Biochemist: The target is a CMP/dCMP-type deaminase domain-containing protein from Scenedesmaceae.

Target sequence: MHPQFRSKVMFACFTAETSFSFASAGDHTDTPSCCAERNLLAAWVARASRAGVPRHQVVHWVRRKAGGSITVWRHLADGSLGVSVPCVVCKAALARFDLRVTCMVAPGQWYCGRLTEPGAPTAKATSAQRRFKFKS

Starting minibinder: QKPVFSGGGSPEARAVIEKFSEEMSRILEEIAEAALKGNKKEVKRLAKELQELVRKMEEEIRQ

This is the structural model for those sequences.
């Protein structure tokens, strides 16, 4: 029996080494559409800052410490796995860190690679991003 | 020309990803159950399994 979520829930974690880093989209912040992958990156950027890492080295440091690969997944309200292609804002952030991304692109189908490569899935805006940033 | 699905864009990479996809799905469903129960230890254990699985998948893609 799958657990029931109140709505779809998005998660992300780095796939590197010993530290677990976990984030969800449902953290109840005031920011529009806080995607799990952006929350995760922000946390690691903050760690780099506290460690005294110079700004020009932050990307390299995060890739080394958290890993060069991130897995993003999403559960639908019925608990099953859904499409988890990063949104347009998160795609840009992940590309800035040159991360490989593992995500579901269709039921039972995964992508693993950089989102800027040929064959990468198409990013889309979230409903919240459409309300705040990409208002049509 | 048909779309390339996976990283590196080769049929070999796609085949590797498909090989790992069922186990990834199982681990992720278990992570969701553990997270909803508040079992942080189990989430961490399963996340480490996921990390290792994805690392193995990427290594096979690279071959």
């Amino acid at each position: 029996m799958h657990p029931q979520f109140r709505s779809k829930v998005m998660f992300a974690c780095f796939t590197a080494e010993t530290s677990f880093s976990f984030a969800s989209a449902g953290d109840h912040t005031d920011t529009p559409s806080c995607c799990a992958e952006r929350n995760l990156l922000a946390a690691w950027v903050a760690r780099a800052s506290r460690a005294g890492v110079p700004r020009h080295q932050v990307v390299h440091w995060v890739r080394r410490k958290a890993g060069g690969s991130i897995t993003v997944w999403r559960h639908l309200a019925d608990g099953s796995l859904g499409v988890s292609v990063p949104c347009v804002v998160c795609k840009a952030a992940l590309a800035r860190f040159d991360l490989r991304v593992t995500c579901m692109v269709a039921p039972g189908q995964w992508y693993c690679g950089r989102l800027t490569e040929p064959g990468a899935p198409t990013a889309k805006a979230t409903s919240a991003q459409r309300r705040f940033k990409f208002k049509s | 020309q048909k779309p390339v699905f996976s990283g590196g864009g080769s049929p070999e990479a796609r085949a590797v990803i498909e090989k790992f996809s069922e186990e990834m799905s199982r681990i992720l469903e278990e992570i969701a159950e553990a997270a909803l129960k508040g079992n942080k230890k189990e989430v961490k254990r399963l996340a480490k399994e996921l990390q290792e699985l994805v690392r193995k998948m990427e290594e096979e893609i690279r071959q």

Structural biologist: All structures and outcomes here are computed predictions, untested by experiment.

Biochemist: The first candidate combines G7P and L36I. Binder loop residue Gly7 grazes target Tyr111, Cys112, Gly113 and Glu117, while Leu36 in helix 1 rests on target Pro3 and Phe5. If built, would it be expected to outbind the starting design?

Structural biologist: Probably not; it would fall far short. No reliable binding pose emerges. Proline may restrict the loop, or beta-branched isoleucine may fit poorly, but their effects can't be separated.

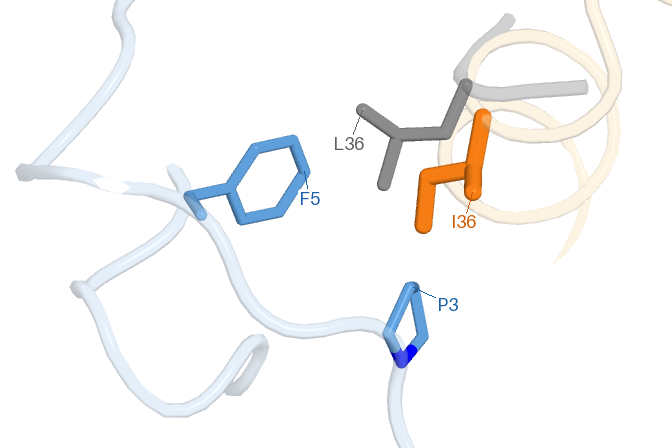
L36I near target Pro3 and Phe5, overlaid on the earlier pose, with the old side chain gray, the new one orange and target residues blue. Here and below, any dashes link polar atoms that lie close in one sampled model; only those that persist from model to model count as bonds in the text.

Biochemist: Binder Val43, in helix 2, lies against target Phe20. True or false: V43G strengthens predicted binding.

Structural biologist: False; it gets much weaker, and the binder's placement becomes uncertain. Glycine presumably removes a hydrophobic contact and loosens the helix. The starting design remains our template, the best so far.

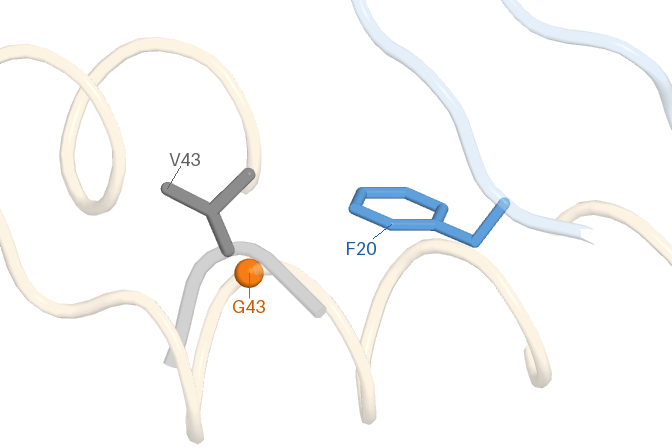
V43G beside target Phe20.

Biochemist: Do G8A in the loop and A35Y in helix 1 improve modelled affinity? Neither original residue touches the target consistently.

Structural biologist: Yes, it improves. Ala8 meets target Tyr111, and Tyr35 reaches target Phe5 and Phe11. The new ring plausibly covers an unused aromatic patch, though this pairing doesn't isolate it. Both replacements enter the template.

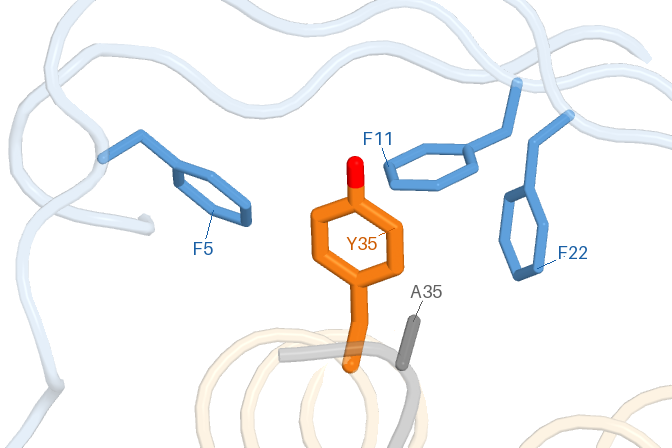
A35Y with target Phe5, Phe11 and Phe22.

Biochemist: In helix 1, Ile17 contacts target Trp110 and Cys112. Leu28 contacts target Trp73, Leu81 and Trp110, with a backbone hydrogen bond to target His75. Would you expect I17W with L28I to help engagement?

Structural biologist: No, they should hinder it badly. Trp17 trades target Cys112 for Tyr111, and Ile28 keeps the packing partners without the hydrogen bond. Bulk at 17 or branching at 28 might disturb the helix's seating; either could be responsible.

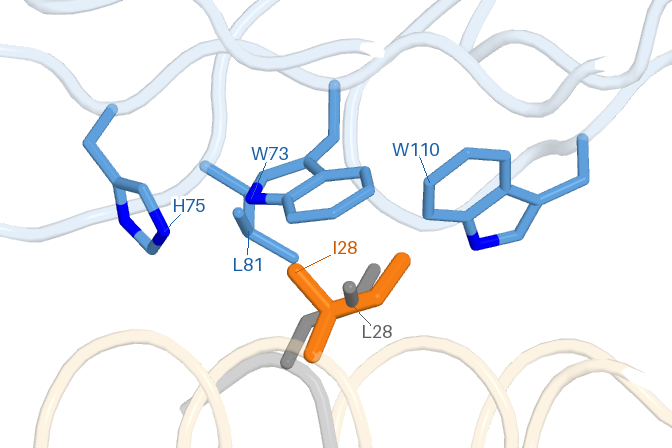
L28I among target Trp73, His75, Leu81 and Trp110.

Biochemist: Binder Leu50, in helix 2, leans on target Trp73. Is L50A predicted to give a stronger binder?

Structural biologist: No, a far weaker one. Ala50 makes no lasting target contact, probably leaving a gap where leucine covered the indole ring.

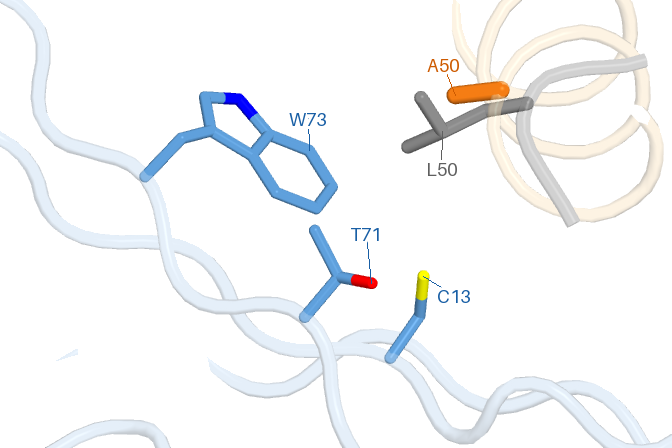
L50A with target Cys13, Thr71 and Trp73.

Biochemist: Binder Ala8 touches target Tyr111, and Ser25 in helix 1 only brushes target Leu81 and Trp110. State whether A8G with S25T is predicted to be favourable.

Structural biologist: It looks neutral, so the template stays. Gly8 forms a backbone-to-backbone hydrogen bond with target Cys112, and Thr25 packs against target Leu81. Unless Thr25 compensates, Ala8 is dispensable, which points to Tyr35 for the earlier gain.

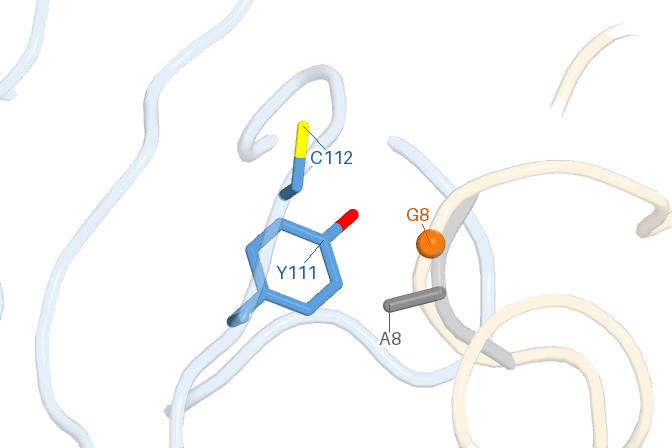
A8G near target Tyr111 and Cys112.

Biochemist: Glu58, in binder helix 2, hydrogen-bonds to target Ser69, forms a salt bridge with Arg100 and touches Cys112. Would an E58F candidate be expected to beat the template?

Structural biologist: Probably not; it would trail badly. Phe58 lies against target Arg100 and Cys112, but both polar interactions vanish, and binder Ile61 loses target Cys112. Packing apparently can't substitute for the carboxylate.

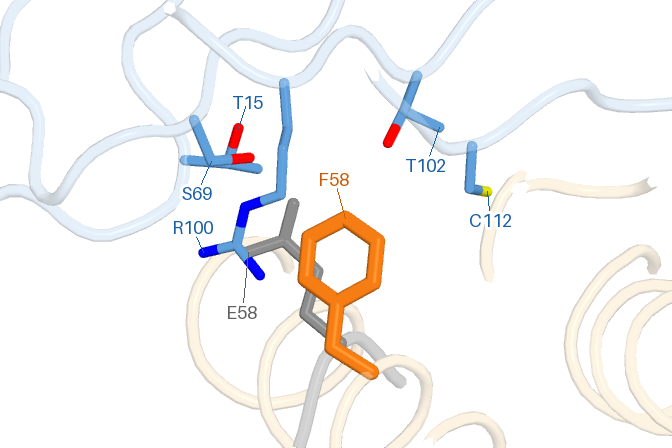
E58F with target Thr15, Ser69, Arg100, Thr102 and Cys112.

Biochemist: Another candidate changes that glutamate and nearby Ile61, which rests on target Cys112. True or false: E58L with I61T strengthens computed binding.

Structural biologist: False; it weakens sharply, with no dependable pose. Leucine can't pair with target Arg100, and threonine offers less hydrophobic surface, so both may contribute.

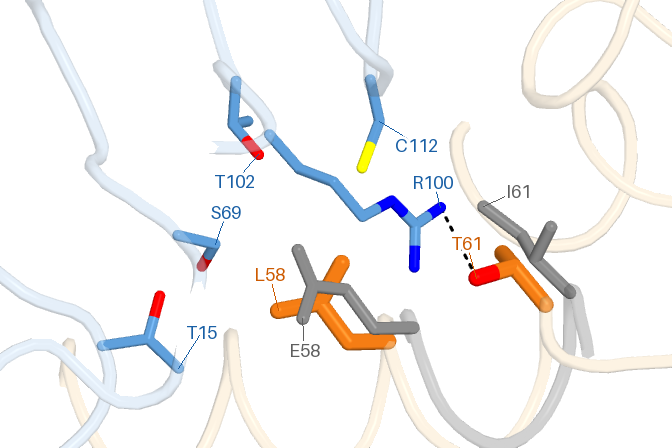
E58L and I61T near target Ser69, Arg100 and Cys112.

Biochemist: Ala32, in binder helix 1, sits against target Phe5 and His75. Tell me whether A32T improves predicted affinity.

Structural biologist: Yes, it does. Thr32 keeps those contacts, adds target Phe11 and hydrogen-bonds to target Trp73 and His75. A methyl and a hydroxyl seem to suit this aromatic site with its polar groups. That evidently outweighs losses nearby, including Leu28's bond to target His75 and Tyr35's contact with target Phe5. Thr32 joins the template.

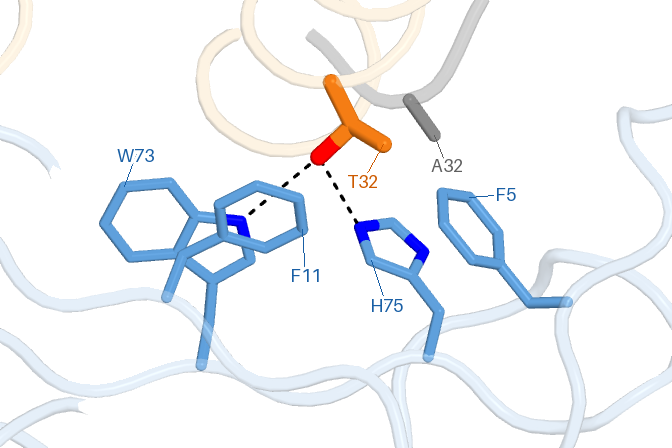
A32T among target Phe5, Phe11, Trp73 and His75.

Biochemist: Binder loop residue Gly9 has no regular partner on the target. Would you expect G9N to help?

Structural biologist: No, modelled engagement seems unaffected. Asn9 touches target Gly119, but this loop-to-loop contact probably buries too little to matter. The template keeps glycine.

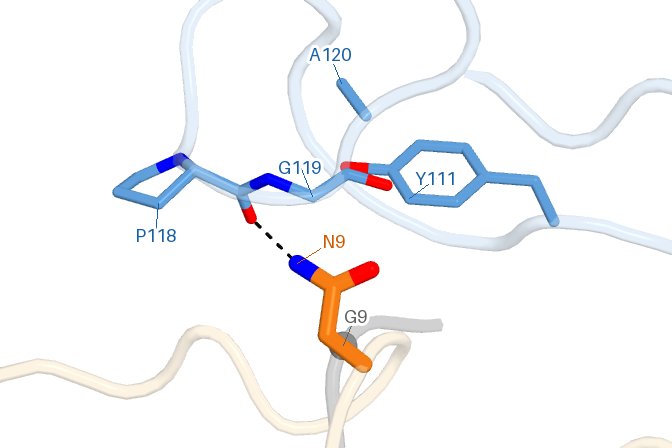
G9N near target Tyr111, Pro118, Gly119 and Ala120.

Biochemist: In helix 2, Ala47 contacts target Thr18 and Phe20, while Val54 skims target Thr15, Ser69, Thr71 and Thr102. Is the candidate with A47D and V54N a stronger binder in the predictions?

Structural biologist: No, it's much weaker. Asp47 retains only target Phe20, Asn54 barely reaches target Thr15 and Thr71, and binder Met57 and Glu58 lose target Cys112. Either polar replacement may be costly to shield from water.

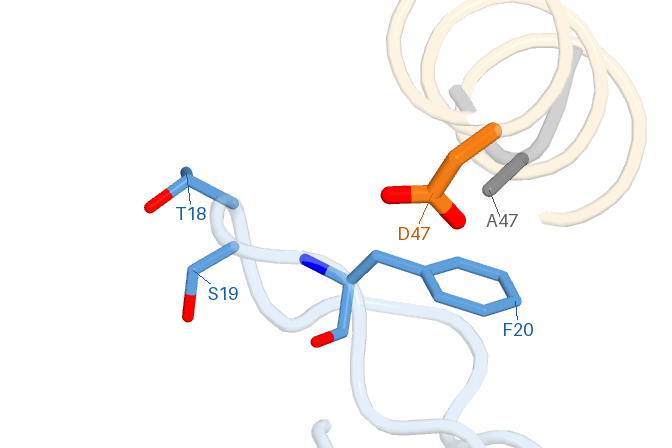
A47D beside target Thr18, Ser19 and Phe20.

Biochemist: In helix 1, Met24 packs against target Thr102 and Trp110, and Tyr35 against target Phe11 and Phe22. Is M24F with Y35H favourable or unfavourable for computed binding?

Structural biologist: Strongly unfavourable. Phe24 loses target Trp110, His35 loses target Phe11, and binder Glu58 no longer bonds to target Ser69. A rigid ring may fit worse than flexible methionine, and histidine covers less than tyrosine, but their shares are unknown.

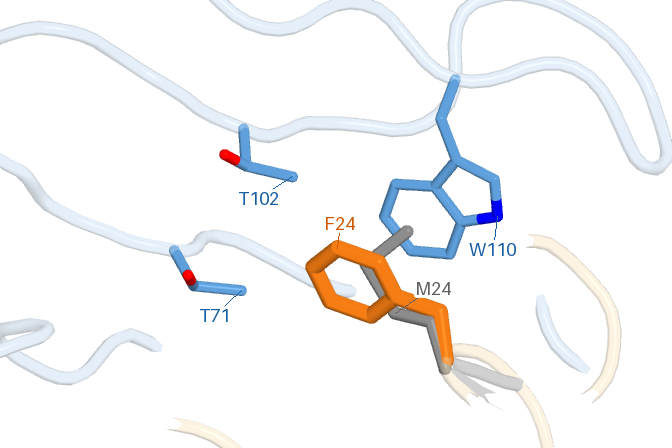
M24F with target Thr71, Thr102 and Trp110.

Biochemist: Also in helix 1, Ala13 has no stable target contact, while Leu28 meets target Trp73, Leu81 and Trp110. Would a candidate with A13R and L28A be expected to outbind the template?

Structural biologist: Most likely, yes. Arg13 forms a salt bridge with target Glu117 and hydrogen-bonds to the backbone of target Cys112. Ala28 gives up target Trp110, keeps Trp73 and Leu81, and gains a backbone hydrogen bond to Trp73. Charge pairing, a closer approach of the helix, or both could explain it. Both replacements carry forward.

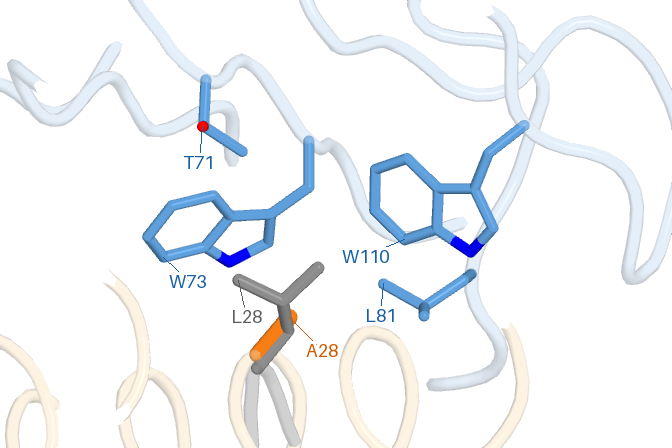
L28A with target Thr71, Trp73, Leu81 and Trp110.

Biochemist: Binder Ser25 now hydrogen-bonds to target Trp110. Gln51, in helix 2, bonds to the backbone of target Phe14 and touches Thr15. True or false: S25E with Q51A strengthens predicted binding.

Structural biologist: False; it gets weaker. Glu25 keeps its bond and packs against target Leu81, Met104 and Trp110. Ala51 still touches target Thr15 but can't bond to Phe14. That loss may be the cost, though a charge in hydrophobic surroundings could also hurt.

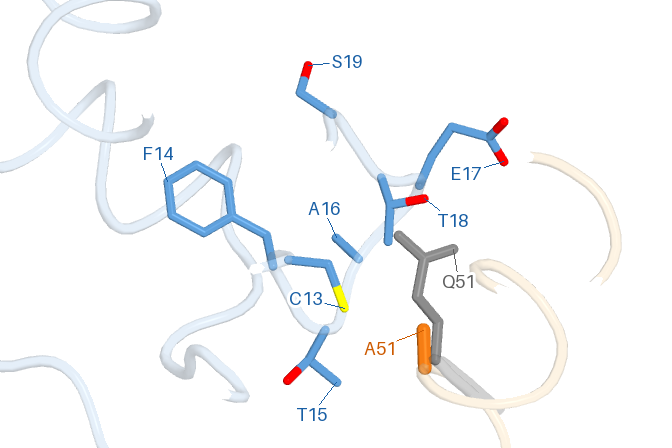
Q51A beside target residues Cys13 to Ser19.

Biochemist: In helix 2, Arg55 hydrogen-bonds to the backbone of target Thr15 and lies against Glu17, while Glu58 still holds target Ser69, Arg100 and Cys112. Does R55H with E58L improve modelled affinity?

Structural biologist: No, it drops steeply. His55 only grazes target Thr15, and Leu58 packs there instead of on its old partners. Every candidate lacking Glu58 fares badly, which suggests its charge matters, though losing Arg55 may add to the damage.

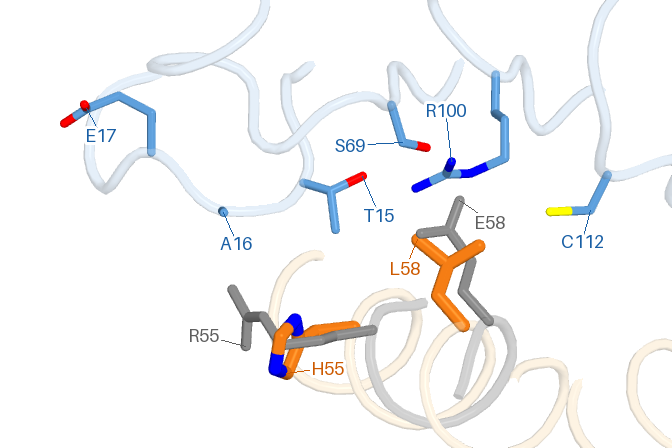
E58L and R55H with target Thr15, Glu17, Ser69, Arg100 and Cys112.

Biochemist: The template's Gln51 bonds to the backbone of target Phe14 and contacts Thr15. Would you expect Q51S to help engagement?

Structural biologist: No, predicted engagement is about the same, and the template stands. Ser51 preserves both interactions, suggesting that hydrogen bonding matters more here than length.

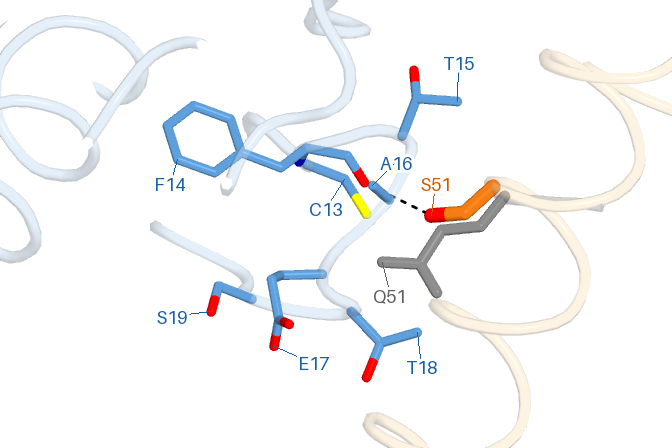
Q51S beside target residues Cys13 to Ser19.

Biochemist: Which design is best overall?

Structural biologist: The template carrying G8A, A13R, L28A, A32T and A35Y. It has a confidently modelled interface and is predicted to bind far better than the start.

Final sequence: QKPVFSGAGSPERRAVIEKFSEEMSRIAEEITEAYLKGNKKEVKRLAKELQELVRKMEEEIRQ

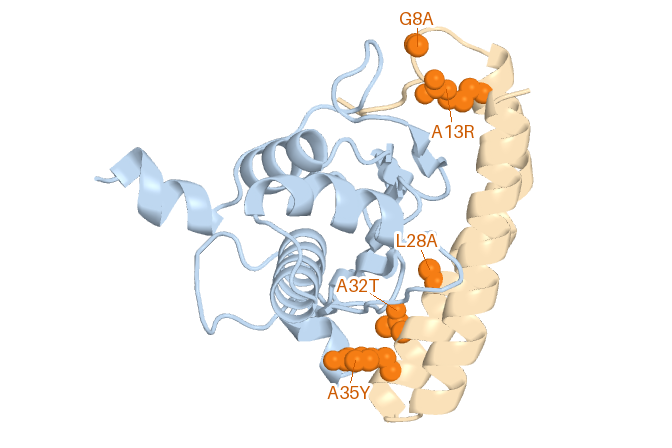
The final complex, with the target pale blue, the binder pale orange and side chains that differ from the start as orange spheres.

Biochemist: What does this target want from a binder?

Structural biologist: The predictions favor hydrophobic cover for its aromatic residues, supported by well-placed polar groups. On binder helix 1, they favor threonine at 32, bonding to target Trp73 and His75, and tyrosine at 35, against target Phe11 and Phe22. Arginine at 13, facing target Glu117, and alanine at 28 are favored as a pair. Ile17 and Met24, on target Trp110, seem worth keeping, though aromatic replacements were tried only alongside other changes.

On binder helix 2, the clearest preferences are Val43 on target Phe20, Leu50 on target Trp73, and Glu58 paired with target Ser69 and Arg100. Glutamine or serine at 51 can bond to the target backbone, while loop positions 8 and 9 appear more forgiving.

The predictions argue against trimming binder residue 43 or 50 or making 58 hydrophobic. Less certainly, they discourage polar side chains at 47 and 54, proline at 7 and isoleucine at 36.